# A nanobody against a Fusobacterium HutD-family protein

The target was a HutD-family protein from Fusobacterium, or possibly one domain of it: MYTIIKKNEWQSLEWSGGITNQLYIYPKTGDYTTRNFSARISIAETRDESRSQFTSLPGIDRFISNLEGTMKLEHEDHYDIEVHPYEIERFQGSWVTFSTGKYRDFNLMLQGVMGDLYFKELTGDITLHLQEALTFAFIYVIEGSIILDKQIKLEASDLLIATDCRLDVKTDSAKVYYGFVKEWDS

The starting binder was a 123-residue nanobody: EVQLVESGGGLVQPGGSLTLSCAASGFRFGNYRNAWYRQAPGKKRELVAGIYWYGRKAYMDSVKGRFTISRDNAKNSVYLQMNSLRAEDTAVYYCATLVFIESSSLFELKMLWGQGTLVTVSS

The predicted pose of the binder on its target:
């Protein structure tokens, strides 16, 4: 079973430091503003290089990767780091975190579930084999294109949400984010 | 090469204690769920305890109050403190985590398992 989220379906929210586009929220009745969700996928873009503080999100795991520009993060009482393109920074939403830079980033937020976010540059065909029951797996196409199971084409900015145990991916060249979400002990 | 290595099993009398350890090599636990499972002779493998990287824990009912799971990110290790041990706790204990493993042109999401460590509770 597949769901494809196209860029024209993104839900945008402007804020003082930029724009955040929600690509997907789970469950679909979920709501970020009340923190009533298990998983959220978003792309944010800052307006300028100003230093700003991340919203405090206790109980939420954060996974951020830089799509464009430079992002410097200061995790108060933990560490400072510069996030280079396509690197994945994993941290807790309860941390006091400041960001500096003009950047566009890919975000995964998890609450009460487990999961991870990865980057891959695909230079040929692969099979994704899900040996565990998942809430969902996802693939976001950064650039290039892929064809799933000889039937479904994903182009840049397309997000796939899938629960199938096996996906045959055809591509000449693509850059993707991918990952999974799994309920505890399911 | 990614792997999990358990240690700390052994023979102990009822009411005794043991600490099991699980060290990861070839990868960092990171944001993965870590769990201890056990399998007694003739029984199915069952979840004993689990922990998220941010500290959320879960236990099977029969071990609540007696067992404590913990994680040390600096040592890349997960522990199971077992107190007030009973004969029914006798089993091979396995450490497990869910990982993505790339193998040639195949990406696999699977549960990575250690080899197990035997715990025997007997007089």
């Amino acid at each position: 079973m597949y769901t494809i989220i196209k860029k024209n379906e993104w839900q945008s929210l402007e804020w003082s430091g930029g724009i955040t586009n929600q690509l997907y929220i789970y469950p679909k009745t979920g709501d970020y503003t009340t923190r009533n969700f298990s998983a959220r996928i978003s792309i944010a873009e800052t307006r300028d290089e100003s230093r700003s503080q991340f919203t405090s999100l206790p109980g939420i795991d954060r996974f951020i990767s830089n799509l464009e520009g430079t992002m410097k993060l200061e995790h108060e009482d933990h560490y400072d780091i510069e996030v280079h393109p396509y690197e994945i920074e994993r941290f807790q939403g309860s941390w006091v975190t400041f960001s500096t830079g003009k950047y566009r980033d890919f975000n995964l937020m998890l609450q009460g579930v487990m999961g991870d976010l990865y980057f891959k540059e695909l230079t040929g065909d692969i099979t994704l084999h899900l040996q565990e029951a998942l809430t969902f797996a996802f693939i976001y196409v950064i650039e290039g294109s892929i064809i799933l199971d000889k039937q479904i084409k994903l182009e840049a900015s397309d997000l796939l949400i899938a629960t199938d145990c096996r996906l045959d991916v055809k591509t000449d060249s693509a850059k993707v984010y991918y990952g999974f979400v799994k309920e505890w002990d399911s | 090469e990614v792997q999990l290595v358990e240690s700390g099993g052994g023979l102990v009398q009822p009411g005794g204690s043991l600490t099991l350890s699980c060290a990861a090599s070839g990868f960092r636990f990171g944001n993965y769920r870590n769990a201890w499972y056990r399998q007694a002779p003739g029984k199915k493998r069952e979840l004993v305890a689990g922990i998220y990287w941010y500290g959320r824990k879960a236990y099977m009912d029969s071990v609540k109050g007696r067992f404590t799971i913990s994680r040390d990110n600096a040592k890349n290790s997960v522990y199971l403190q077992m107190n007030s041990l009973r004969a029914e706790d006798t089993a091979v204990y396995y450490c497990a985590t869910l990982v993505f493993i790339e193998s040639s042109s195949l990406f696999e999401l699977k549960m990575l398992w250690g080899q197990g460590t035997l715990v025997t509770v007997s007089s």

Numbering is sequential along each chain, without an antibody scheme. The structures and binding changes described here were computed, not observed.

## The site

The binder's CDR3 made backbone hydrogen bonds with target T127, H129 and Q131, while its side chains rested on target L128, L130, Y178 and F180. CDR1 and CDR2 covered target D61, R90 to Q92, M114 and W184.

Each step was compared with the reference, the best design up to that point.

## Step 1: Y to K at position 54

With this mutation, predicted interaction with the target was essentially unaffected. Binder Y54 had lain against target D61 and Q92. K54 instead leaned on target R90 and W95 and hydrogen-bonded to Y79 and Q92. The new contacts seemingly just offset the old, and Y54 stayed.

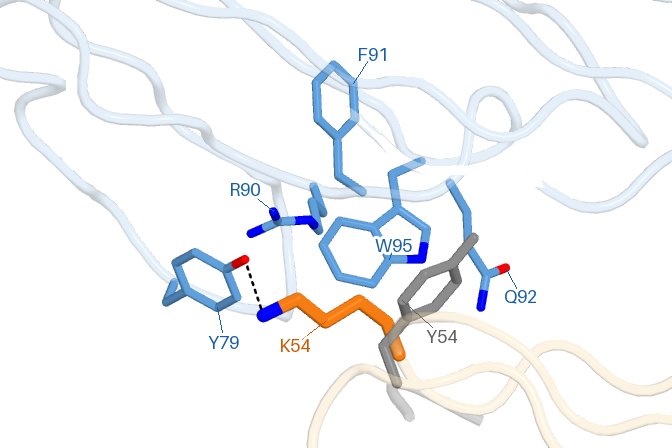
Y to K at position 54, with the old binder overlaid on the new pose, the old side chain gray, the new one orange and target Y79, R90, Q92 and W95 blue. Throughout, dashed lines are the polar contacts of just the one model drawn; the description keeps to bonds found in a majority of the models.

## Step 2: Y to R at position 52, L to I at 106, K to N at 110

Compared with the reference, this binder lost predicted affinity and was dropped. Binder Y52 had touched target M114 and W184, while binder L106 and K110 had met target T127 and Q131, respectively. The variant could not be placed reliably, so its contacts offered no explanation.

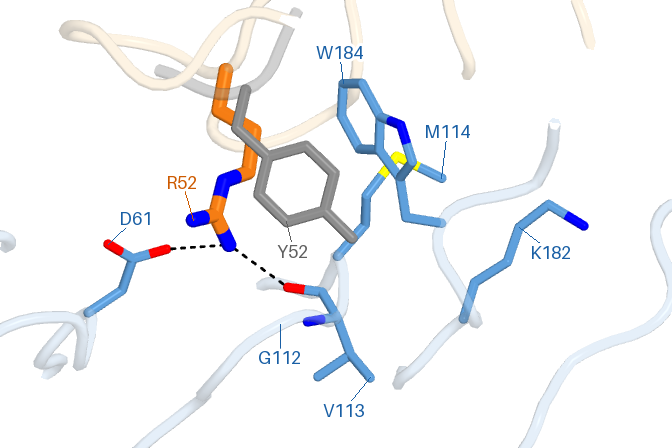
Y to R at position 52, with target V113, M114 and W184.

## Step 3: F to L at position 107

The predicted consequence was better binding, and L107 entered the reference. Like F107, binder L107 hydrogen-bonded to the backbone of target T127 and H129 and contacted I126 and L128, but it traded target K120 for Y178. A smaller, branched side chain probably fitted this hydrophobic patch more comfortably.

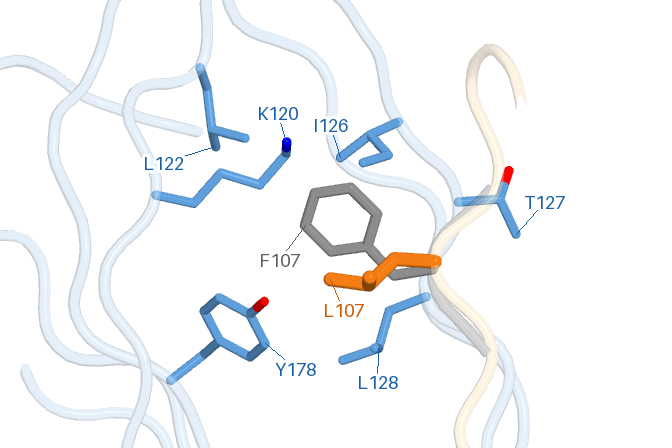
F to L at position 107, with target K120, I126, L128 and Y178.

## Step 4: R to D at position 33, A to K at 58

Under these mutations, modelled interaction was favoured, and both were kept. Binder D33 retained the arginine's contacts with target M114 and W184. Binder K58 reached target W184, whereas alanine had made no stable contact.

Binder A35 also met target W184, binder Y37 hydrogen-bonded to its backbone, and the backbone of binder L47 bonded to target D185. A better hold on the target's tail plausibly explained the gain, though neither mutation was tested alone.

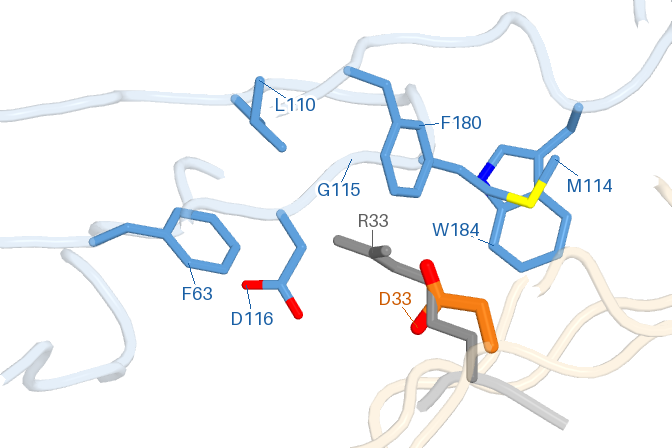
R to D at position 33, with target M114, D116 and W184.

## Step 5: M to E at position 111

Relative to the reference, computed affinity hardly changed, so M111 remained. Binder M111 had rested on target E132 and K182. E111 formed a salt bridge with target K182, but binder Y52 and E108 lost hydrogen bonds, which may have cancelled any benefit.

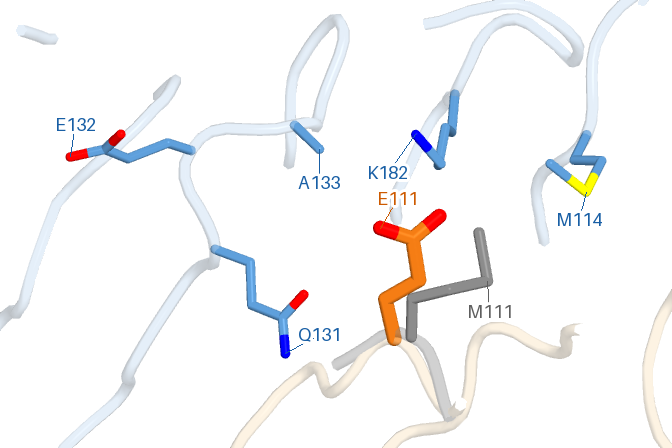
M to E at position 111, with target Q131, E132 and K182.

## Step 6: G to L at position 50

This mutation worsened predicted binding and was rejected. Binder G50 had only grazed target W184. L50 pressed against it, while binder A35 lost target W184 and binder L47 lost target D185. The added bulk apparently displaced the target's tail.

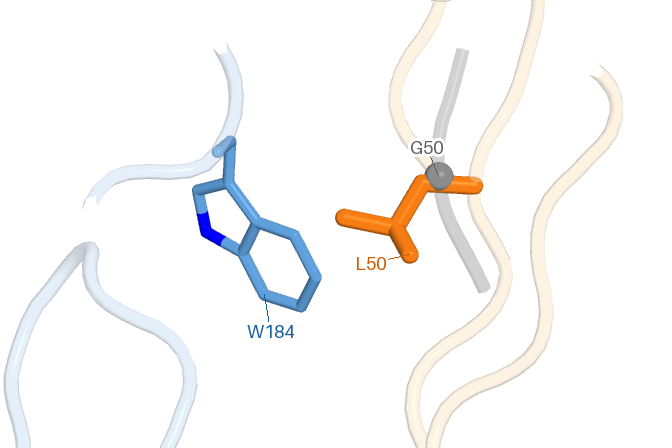
G to L at position 50, with target W184.

## Step 7: G to F at position 50, L to V at 98, L to F at 106

In this variant, modelled interaction was disfavoured, and the reference stood. Binder F50 met target M114, binder V98 kept target F180 but lost K182, and binder F106 stayed on target T127.

The pose shifted: binder D33, A35 and Y37 lost contacts with target W184, and D33 approached the like-charged target D116. This again suggested crowding at position 50, although the other mutations may have contributed.

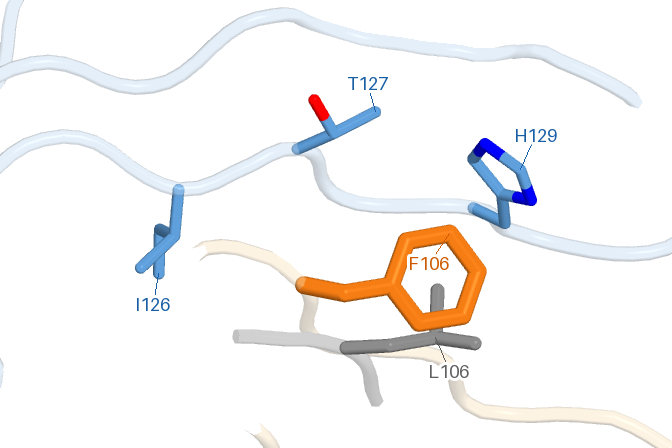
L to F at position 106, with target I126, T127 and H129.

## Step 8: Y to D at position 52, R to Y at 56, F to W at 100

Against the reference, this binder showed lower predicted affinity and was discarded. Binder Y52 had hydrogen-bonded to target V113 and W184; D52 instead sat near the acidic target D61. Binder Y56 bonded to target Q92 and S94 but gave up the arginine's salt bridge with D61. Binder W100 gained target L130 and F180 while losing L128. Poorer charge pairing around target D61 was a likely cost.

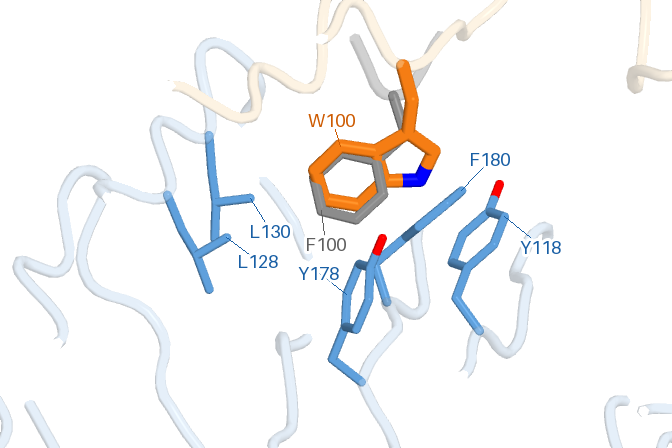
F to W at position 100, with target Y118, L130, Y178 and F180.

## Step 9: F to W at position 100, S to R at 105, M to G at 111

Together these mutations improved computed binding, and all were carried forward. Binder W100 kept the phenylalanine's contacts with target Y118, L128 and Y178 and added L130, G179 and F180. Binder R105 preserved the backbone bond to target T127, while binder G111 left target K182 and only brushed E132. Broader coverage by the indole ring was a plausible cause, but it was not isolated.

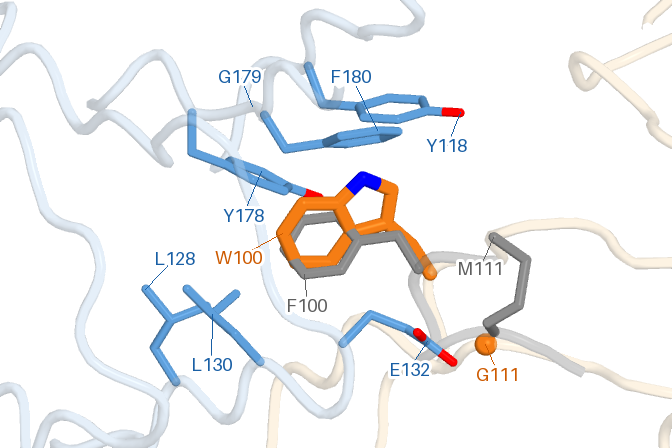
F to W at position 100 and M to G at 111, with target Y118, L130, E132, Y178 and F180.

## Step 10: R to A at position 56, L to Q at 106, L to F at 107

With these mutations, predicted interaction was strongly disfavoured, and none was kept. Binder A56 lost the arginine's salt bridge to target D61 and hydrogen bond to G59. Binder Q106 only skimmed target T127, where leucine had packed. Binder F107 exchanged target Y178 for K120, reversing step 3. Several costs probably added up.

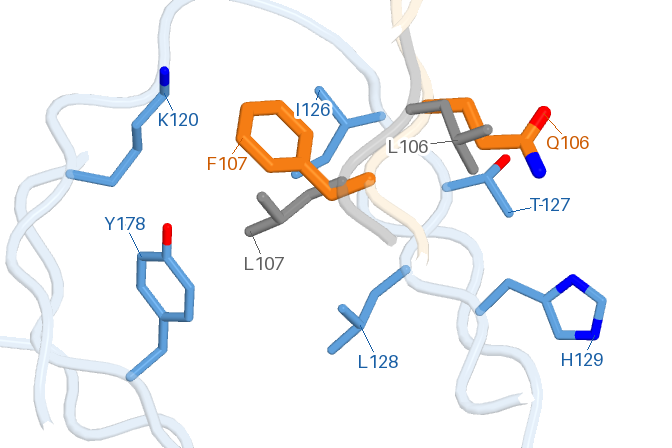
L to F at position 107 and L to Q at 106, with target K120, I126, T127 and Y178.

## Step 11: Y to F at position 54, W to F at 100, L to V at 106

Compared with the reference, this variant lost modelled affinity and was set aside. Lacking a hydroxyl, binder F54 lost the hydrogen bond to target D61 and lay against D61, F63 and R90. Binder F100 gave up target L128, L130 and G179, and binder V106 scarcely reached target T127. Thinner CDR3 packing may have driven the loss.

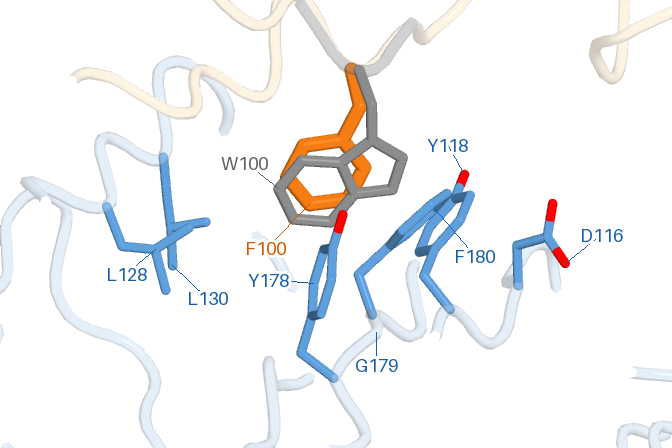
W to F at position 100, with target Y118, L128, L130 and G179.

## Step 12: N to M at position 34, W to I at 53, Y to F at 54

The predicted result was better binding, and this became the reference. Binder F54 left target D61 and settled among R90, F91, Q92 and W95, surroundings suited to an aromatic ring. Binder I53 stayed on target R90, and binder M34 remained marginal to target W184.

Binder D33 gained a salt bridge with target R90, though it also neared target D61. The smaller residue at 53 may have allowed this rearrangement, but the mutations were not separated.

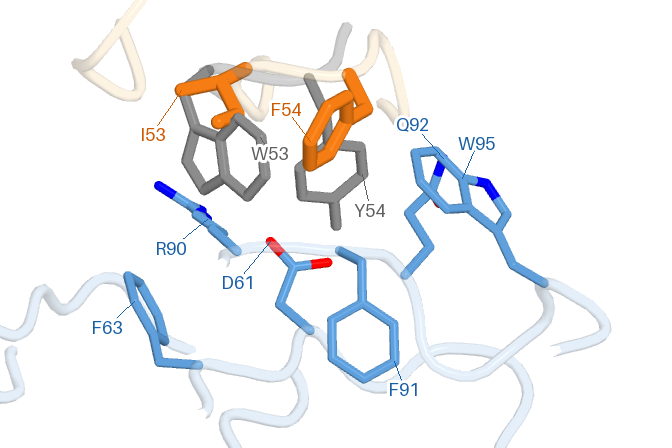
Y to F at position 54 and W to I at 53, with target D61, R90, F91, Q92 and W95.

## Step 13: R to K at position 105, L to V at 109

Under this pair, computed interaction was disfavoured, and the reference was retained. Both binder positions kept their backbone bonds, and V109 still touched target L134 and F180, adding L130. Binder W100 lost target D116 and L130 but gained L128, and binder E108 lost its hydrogen bond to target H129. These mixed changes did not clearly explain the loss.

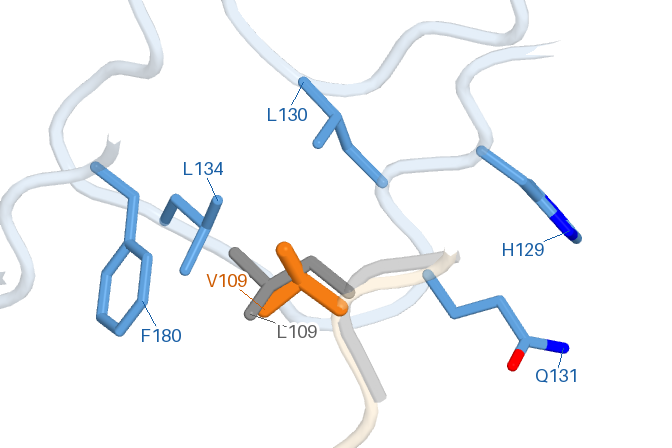
L to V at position 109, with target L130, L134 and F180.

## Step 14: D to P at position 33, W to F at 100, E to D at 102

Relative to the reference, predicted affinity fell sharply, and the variant was dropped. Binder P33 could not keep the salt bridge with target R90, and binder I53 lost R90 too. Binder F100 lost the hydrogen bond to target D116 and packing with L130 and G179. Binder D102 preserved the salt bridge to target K120, making positions 33 and 100 the likelier causes.

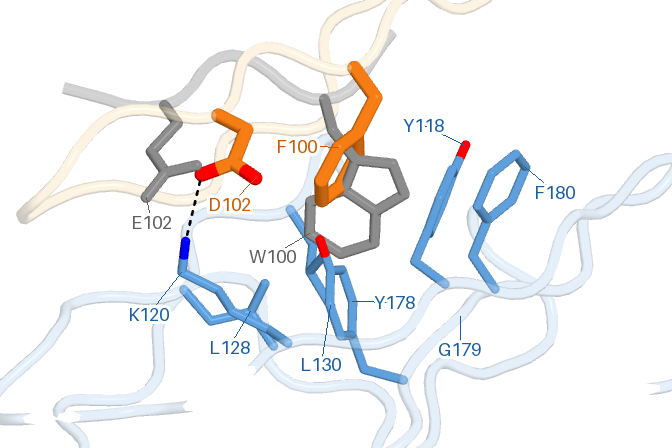
W to F at position 100 and E to D at 102, with target Y118, K120, L130 and Y178.

## Step 15: L to Y at position 98

After this mutation, predicted binding held about steady, so L98 stayed. Binder Y98 kept the leucine's contacts with target F180 and K182 and added M114, without evident benefit.

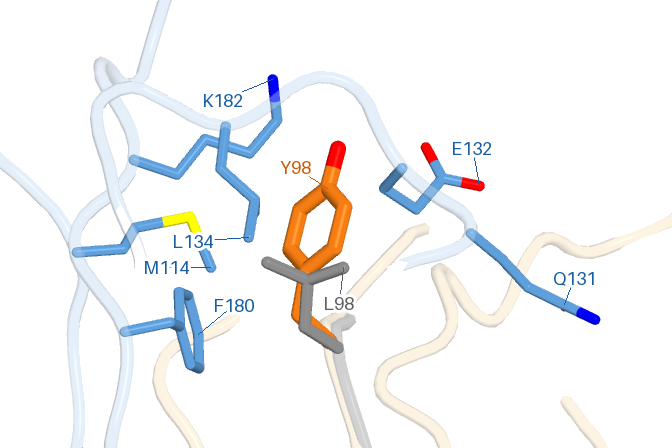
L to Y at position 98, with target M114, F180 and K182.

## The resulting design

The best design came from step 12: EVQLVESGGGLVQPGGSLTLSCAASGFRFGNYDMAWYRQAPGKKRELVAGIYIFGRKKYMDSVKGRFTISRDNAKNSVYLQMNSLRAEDTAVYYCATLVWIESSRLLELKGLWGQGTLVTVSS

It differed from the start by D33, M34, I53, F54, K58, W100, R105, L107 and G111. It was predicted to bind far better, with a confidently modelled interface.

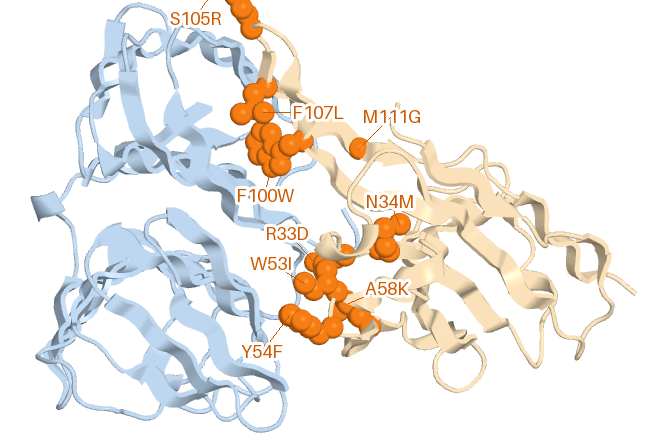
The final complex, with the target pale blue, the binder pale orange and side chains that differ from the start as orange spheres.

## What this target wants from a binder

The predictions favoured a CDR3 whose backbone, at positions 105, 107 and 109, paired with target T127, H129 and Q131. Leucine over phenylalanine at binder 107 was the only gain shown in isolation. The better designs also placed binder W100 and L109 on the adjoining hydrophobic surface and kept binder E102 beside target K120.

Around target D61 and R90, they favoured complementary charges from binder R56 and D33, with I53 and F54 packing alongside, although this evidence came from combined mutations. Binder A35, Y37, L47, Y52 and K58 held the target's tail at W184, and G50 apparently left it room.

The changes to avoid, by these predictions, were bulk at binder 50 and, less certainly, charge at 52, loss of arginine at 56 and smaller side chains at 100 or 109. Binder positions 98 and 111 appeared more tolerant: a larger ring or a new salt bridge there brought no predicted gain.